A protein surface that mixes small hydrocarbon side chains with hydroxyl and charged groups poses a double problem: a binder must cover the nonpolar patches while leaving the polar groups either solvated or paired. The site considered here, a largely helical surface of the 2-iminobutanoate/2-iminopropanoate deaminase from Gordonia, was of this kind.

Target sequence: MSRVRLNGSAALHDGGFAYSATVAPGPLLFTAGISPLDADGVVEAPGDVVAQTRKCLQNLSVVLAEQGASMADIAKLTIYVAERLQVDLSVAWDAVVAEFGSEIPPAMMLGVTVLPYDEQVVEIEAIAAPGRG

The starting design was a 65-residue minibinder with four strands: RTYEILEVRLLAVIENKDGSAIVYLMYRLRDLDDDDPDEQVYAFLRIELDEDGDILSVRVQIERR

Folding the sequences together gives this model.
């Protein structure tokens, strides 16, 4: 059984993500900020929020798999978007929903001024609870 | 309010695995009721499409700059 139990809310608006996650005892996996880099370390699809969200999630999946975890083991997701308009955050969120493929864990999305790589507009980090509880 | 459309640009297409999609459009507008040449008016449309391409919903957000 998964160590991560995703909880909605009976009282609050259904925002399309779990409001909280409860984690059974065991190790936690913290990822670095995952950038939308290709195999050569180059930012993919410069300035493209949709493509970079997809790439960040694909790269995140790789990082998790290397440690024996999957996207279903994520207890907390944080998405950073380096754009100036609220619509860009809306676009990024729709891209996360489209790519994630499962119930979305507790998630926070923030607009930020800049991200570390040239042409980078999205970065994603996660906390996961791999293994069985 | 009455607007003249100056430009339409495709901002994003998000294709879902079930074949449905979300399309974002940007309209650059001139406000015909407030003819301020320095004002920039934009409308952002979020259009949900089902798997057959039929419109499920449209959300509009107006931004003035």
């Amino acid at each position: 059984m998964s160590r991560v139990r995703l909880n909605g809310s009976a009282a609050l608006h259904d925002g399309g993500f779990a409001y909280s996650a409860t984690v059974a005892p065991g190790p936690l996996l913290f990822t670095a900020g995952i950038s939308p880099l290709d195999a050569d370390g180059v930012v993919e699809a410069p300035g493209d929020v949709v493509a970079q969200t997809r790439k960040c999630l694909q790269n995140l999946s790789v990082v998790l798999a290397e440690q024996g975890a999957s996207m279903a083991d994520i207890a907390k997701l944080t998405i950073y978007v380096a754009e100036r308009l609220q619509v860009d955050l809306s676009v990024a969120w729709d891209a996360v929903v489209a790519e994630f493929g499962s119930e979305i864990p507790p998630a926070m999305m923030l607009g930020v001024t800049v991200l570390p790589y040239d042409e980078q507009v999205v970065e994603i980090e996660a906390i996961a609870a791999p293994g069985r509880g | 309010r009455t607007y003249e459309i100056l430009e339409v640009r495709l901002l994003a297409v998000i294709e879902n695995k079930d074949g449905s999609a979300i399309v974002y459009l940007m309209y650059r507008l001139r406000d015909l009721d407030d003819d301020d040449p320095d004002e920039q008016v934009y409308a952002f449309l979020r259009i949900e499409l089902d798997e057959d391409g039929d419109i499920l919903s449209v959300r509009v957000q107006i931004e003035r700059r």

All structures and outcomes reported here were computed rather than measured, and real binding may differ. Each round made replacements in the best design so far, termed the reference, and was compared with it.

## Round 1

E15W/N16L/Y24L greatly reduced predicted binding relative to the starting design. Binder Tyr24, on the second strand, had lain against target Val87, Ser90, Val91 and Asp94, hydrogen bonding to the serine and aspartate, whereas binder Glu15 and Asn16 had only grazed target Ala98. The variant could not be placed reliably on the target. Loss of the tyrosine ring and hydroxyl was a plausible cause, although the three replacements were not separated.

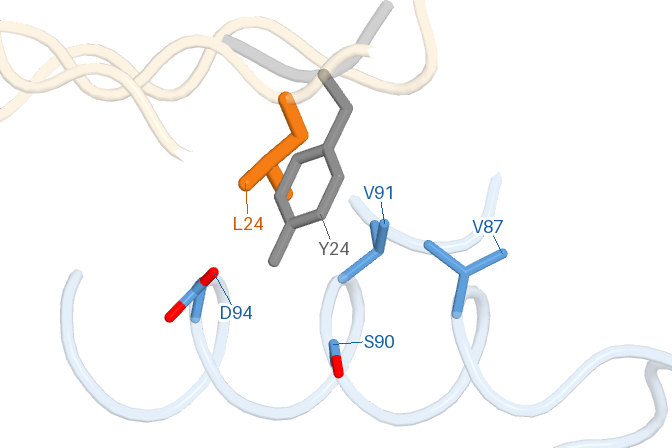
Y24L beside target Val87, Ser90, Val91 and Asp94, with the old side chain in gray, the new one in orange and target residues in blue. Only one of the repeated predictions is pictured each time, with dashes for its possible hydrogen bonds; the text goes by what most predictions agree on, which may be fewer bonds.

## Round 2

With F44H/R46F/R59Y, predicted binding was far weaker, and the starting design remained the reference. Binder Phe44 had covered target Leu85 and Val87, binder Arg46 had formed a salt bridge with target Asp94, and binder Arg59 had hydrogen bonded to target Ser90. No dependable arrangement of the new complex emerged. Removing two positive charges and making a nonpolar contact more polar may both have contributed.

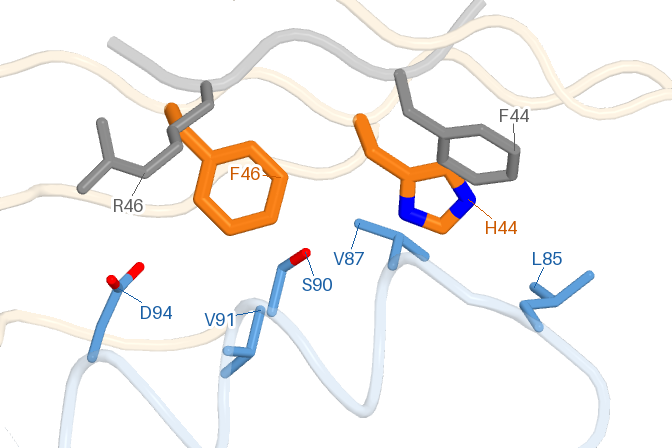
F44H/R46F with target Leu85, Val87, Ser90, Val91 and Asp94.

## Round 3

F44I was predicted to be beneficial and was carried forward. On the binder's third strand, phenylalanine had touched target Leu85 and Val87, while isoleucine kept only Val87, and binder Tyr42 took up the contact with Leu85. The smaller, β-branched side chain may have suited the strand and let its neighbors settle against the target.

Elsewhere, binder Lys17 gained a hydrogen bond to the backbone of target Glu99. Less favorably, binder Arg9 approached the like charge of target Arg84, and binder Tyr24 lost its hydrogen bond to the side chain of target Ser90.

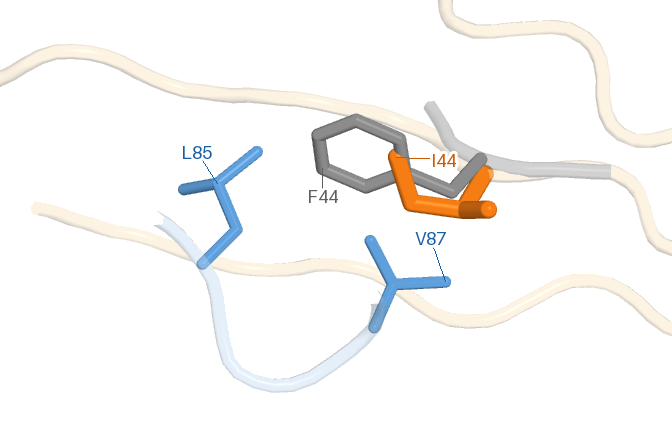
F44I with target Leu85 and Val87.

## Round 4

I14Y/E15V/I22H was predicted to be strongly deleterious. Binder Ile14 had rested against target Val50, Asp94 and Ala95, and binder Ile22 against Asp94, while binder Glu15 had only skimmed target Arg54 and Ala98. The variant's position was too uncertain to assign new contacts. Polar aromatic rings may have fitted poorly where the isoleucines had been, but no single replacement could be blamed.

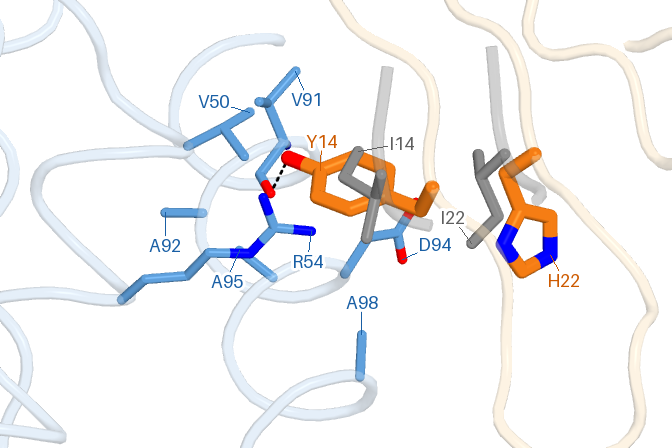
I14Y/I22H amid target residues including Val50, Asp94 and Ala95.

## Round 5

N16F left predicted binding essentially unchanged and was not retained. Asparagine on the binder's first strand had scarcely reached target Ala98, whereas phenylalanine lay against both Val97 and Ala98. Binder Lys17 meanwhile lost its hydrogen bond to the backbone of target Glu99, which may have offset the added nonpolar contact.

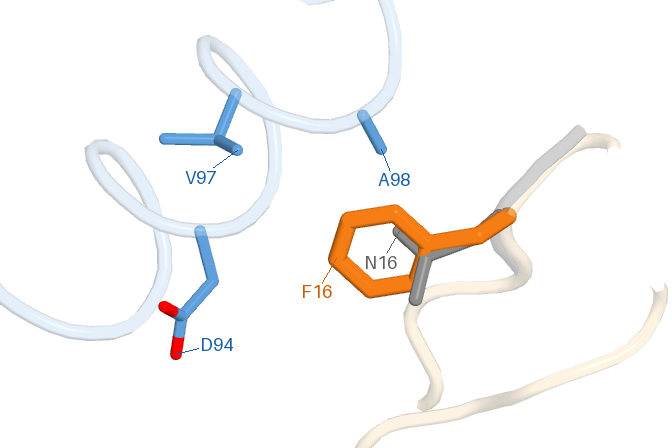
N16F with target Asp94, Val97 and Ala98.

## Round 6

L11Y/I14V/N16F, all on the first strand, improved predicted binding and gave the new reference. Binder Tyr11 kept the leucine's contact with target Val87 and added a hydrogen bond to Asp88. Binder Val14 met target Val50, Asp94 and Ala95 as isoleucine had, and binder Phe16 again covered target Val97 and Ala98. Binder Tyr24 regained its hydrogen bond to the side chain of target Ser90 and stayed hydrogen bonded to Asp94, though it no longer packed against that residue.

Because N16F alone had been neutral, the gain probably required one or both of the other replacements, perhaps acting together with it.

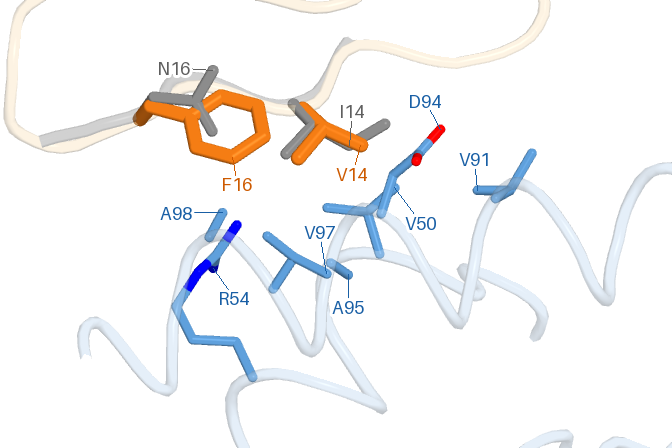
I14V/N16F with target residues including Val50, Asp94, Ala95, Val97 and Ala98.

## Round 7

After Y11W/Y24T/R65V, predicted binding was much weaker. Binder Trp11 preserved the contacts with target Val87 and Asp88 and also reached Leu85. Binder Thr24, however, touched only target Val91, without the tyrosine's hydrogen bonds to Ser90 and Asp94. Binder Val65 stayed against target Leu85 but lacked the arginine's hydrogen bond to the Arg84 backbone.

New contacts elsewhere, including hydrogen bonds to target Arg54 and Gln86, did not compensate. Together with round 1, this suggested that position 24 needed a hydroxyl held out on a long ring, although neither round isolated it.

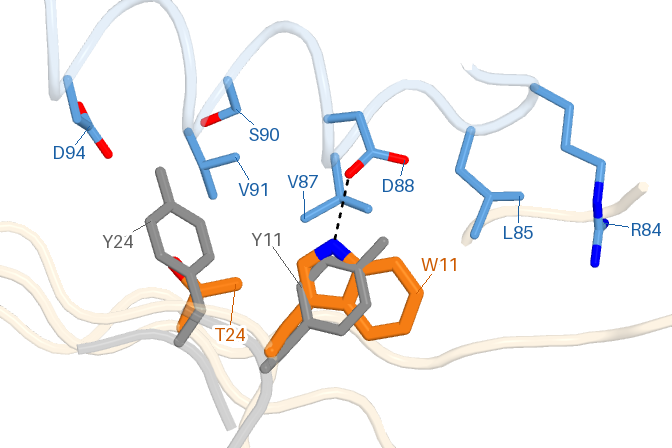
Y11W/Y24T with target residues including Leu85, Val87, Asp88, Ser90, Val91 and Asp94.

## Round 8

V14H alone sharply reduced predicted binding. The histidine still touched target Val50 and Ala95 but lost Asp94, and binder Phe16 lost contact with target Val97. Since both isoleucine and valine had been accommodated here, the wider, polar imidazole probably suited this patch less well than a compact aliphatic group. That reading also fitted the tyrosine tried in round 4.

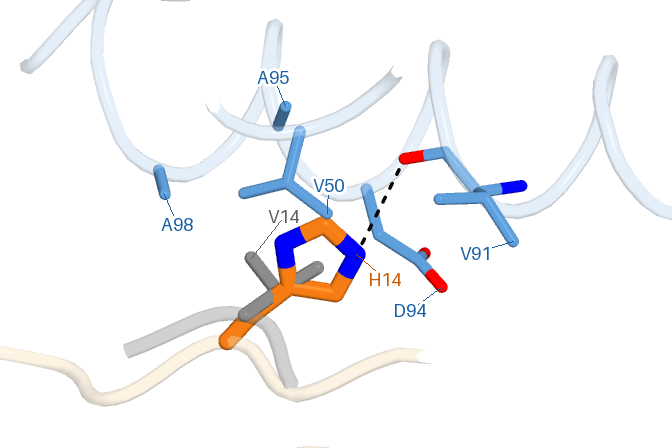
V14H with target Val50, Val91, Asp94, Ala95 and Ala98.

## Round 9

E7D/Y42F/D52N was predicted to be neutral, and the round 6 design remained the reference. Binder positions 7 and 52 had no persistent target contact before or after, and Phe42 covered target Leu85 as tyrosine had. Binder Arg65 lost its hydrogen bond to the backbone of target Arg84 at no evident cost.

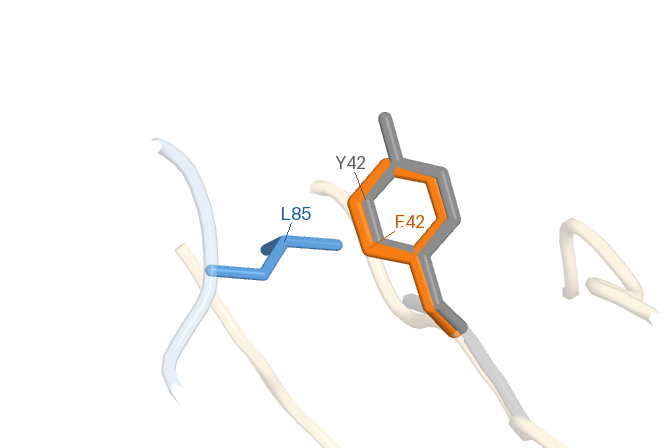
Y42F beside target Leu85.

## Round 10

Predicted binding was about the same with L32F. Neither side chain engaged the target from this binder loop, so the larger ring presumably had no additional target surface to bury.

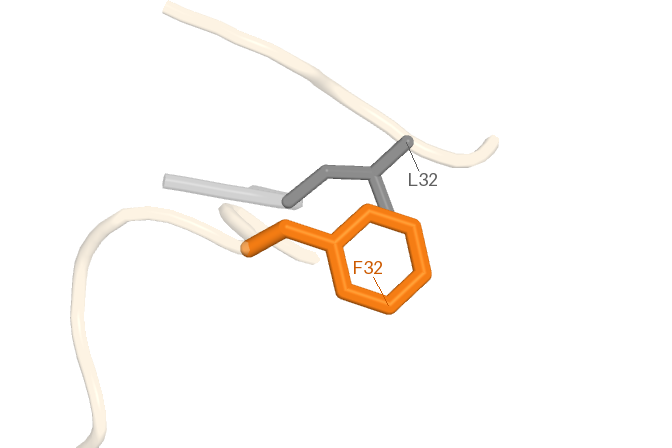
L32F, with no target residue near enough to be drawn.

## Round 11

Y27F made no appreciable difference to predicted binding. Although it shared the binder's second strand with Tyr24, residue 27 formed no lasting target contact with or without its hydroxyl, which probably explained the tolerance.

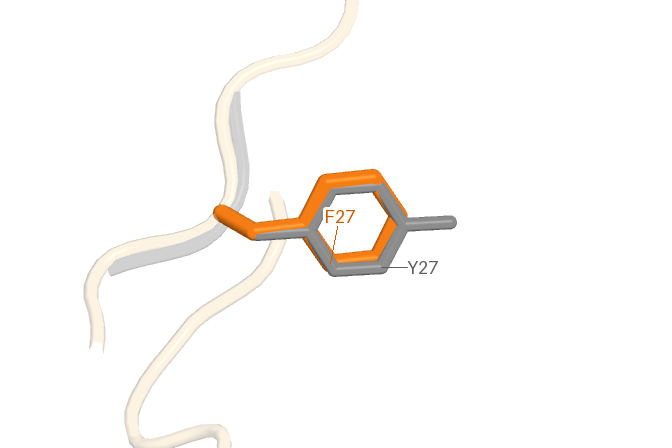
Y27F, with no target residue within drawing range.

## Round 12

On its own, Y42F was predicted to be neutral. Both rings rested against target Leu85, implying that this binder position contributed through its hydrocarbon surface and had little need of the hydroxyl.

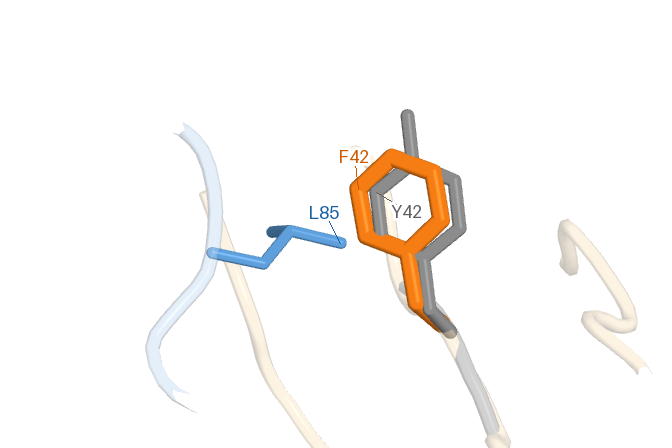
The Y42F replacement and target Leu85.

## Round 13

E7D left predicted binding unchanged. The replacement shortened an acidic side chain on the first strand, and neither form engaged the target consistently. Binder Met26 gained a contact with target Leu85, without apparent benefit.

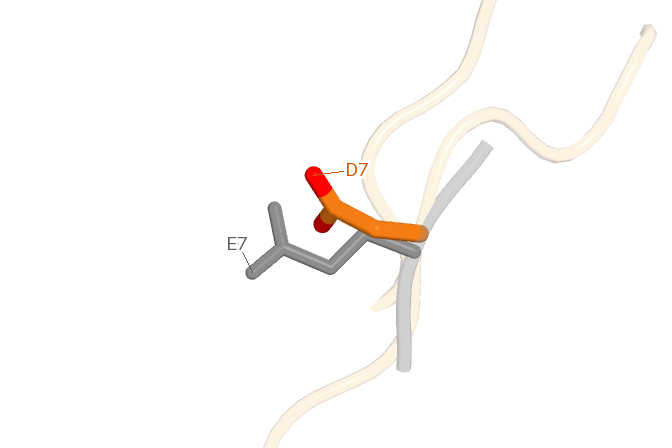
E7D, with no target residue close enough to appear.

## Round 14

For M26V/Y27F/Y42F, predicted binding remained close to that of the reference. Binder Val26 only brushed target Leu85, as methionine had, while binder Phe42 maintained the ring contact there and Phe27 stayed out of the interface. The hydrogen bond from binder Tyr24 to the side chain of target Ser90 disappeared, suggesting, as in round 3, that this particular bond was dispensable.

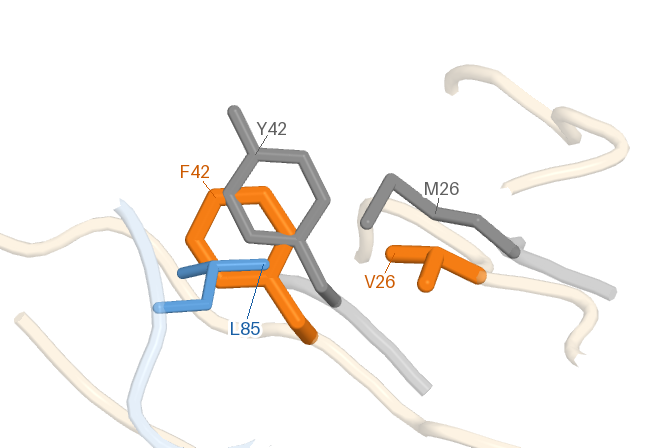
M26V/Y42F with target Leu85.

## Round 15

The predicted effect of D52N was neutral. Exchanging a carboxylate for an amide removed a charge from a binder loop, but neither residue had a regular partner on the target.

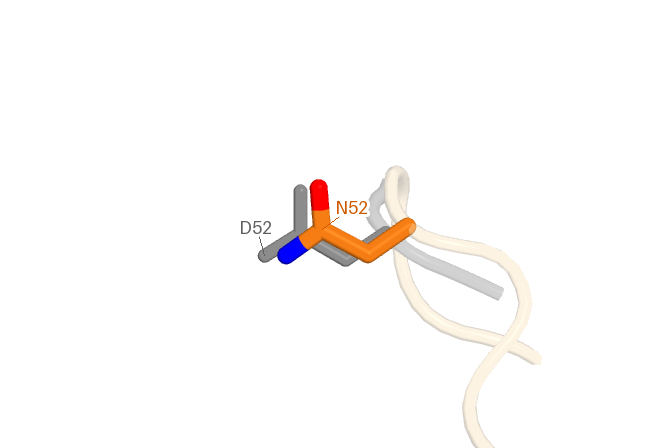
D52N, with no target residue near enough to show.

## Round 16

F16N/K17R/E63L was predicted to be deleterious. Binder Asn16 gave up the ring's packing against target Val97 and Ala98, retaining only a glancing contact with the latter. On the fourth strand, binder Glu63 had touched target Leu85 and Gln86 and hydrogen bonded to the backbone of Gln86 and Val87; leucine, whose side chain cannot accept such bonds, kept only Leu85. Binder Tyr42 also left target Leu85, and binder Arg65 lost its bond to the target Arg84 backbone.

These losses apparently outweighed the salt bridge and backbone hydrogen bond that binder Arg17 made with target Glu99, and a new contact between binder Tyr11 and target Leu85. The share of each replacement was unresolved.

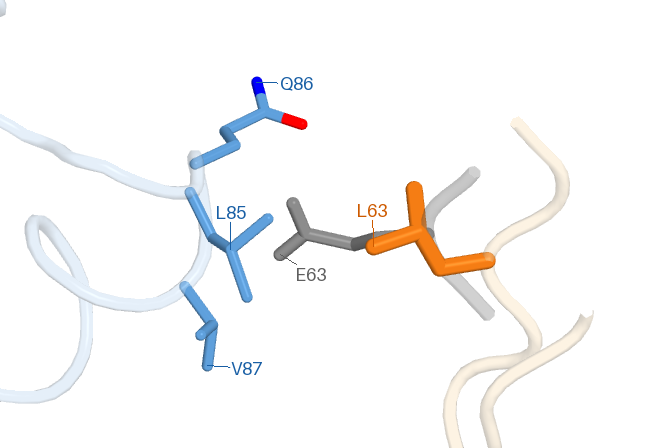
E63L with target Leu85, Gln86 and Val87.

## The resulting interface

The best design overall was that of round 6, carrying L11Y/I14V/N16F/F44I. Its predicted binding was far stronger than that of the starting design, and its interface was modelled with confidence.

Final sequence: RTYEILEVRLYAVVEFKDGSAIVYLMYRLRDLDDDDPDEQVYAILRIELDEDGDILSVRVQIERR

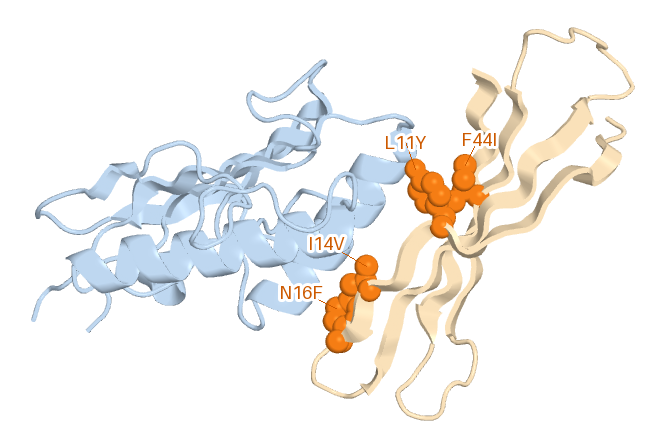
The whole final complex, with the target in pale blue, the binder in pale orange and side chains that differ from the start as orange spheres.

The predictions favored branched aliphatic side chains at binder position 14, facing target Val50 and Ala95, and at position 44, facing target Val87. Binder Ala12 and Ile22 extended this surface over target Val91 and Asp94, and either tyrosine or phenylalanine served at position 42 against target Leu85. Binder Tyr11, reaching target Asp88, and Phe16, covering target Val97 and Ala98, were favored as part of a combination with Val14.

The preferred designs also paired the target's polar groups: binder Tyr24 with target Ser90 and Asp94, binder Arg46 with Asp94, and binder Glu63 with the target backbone at Gln86 and Val87. The predictions argued against removing these partners, though only through combined replacements, and most directly against a polar ring at position 14. Replacements outside the interface brought no predicted gain.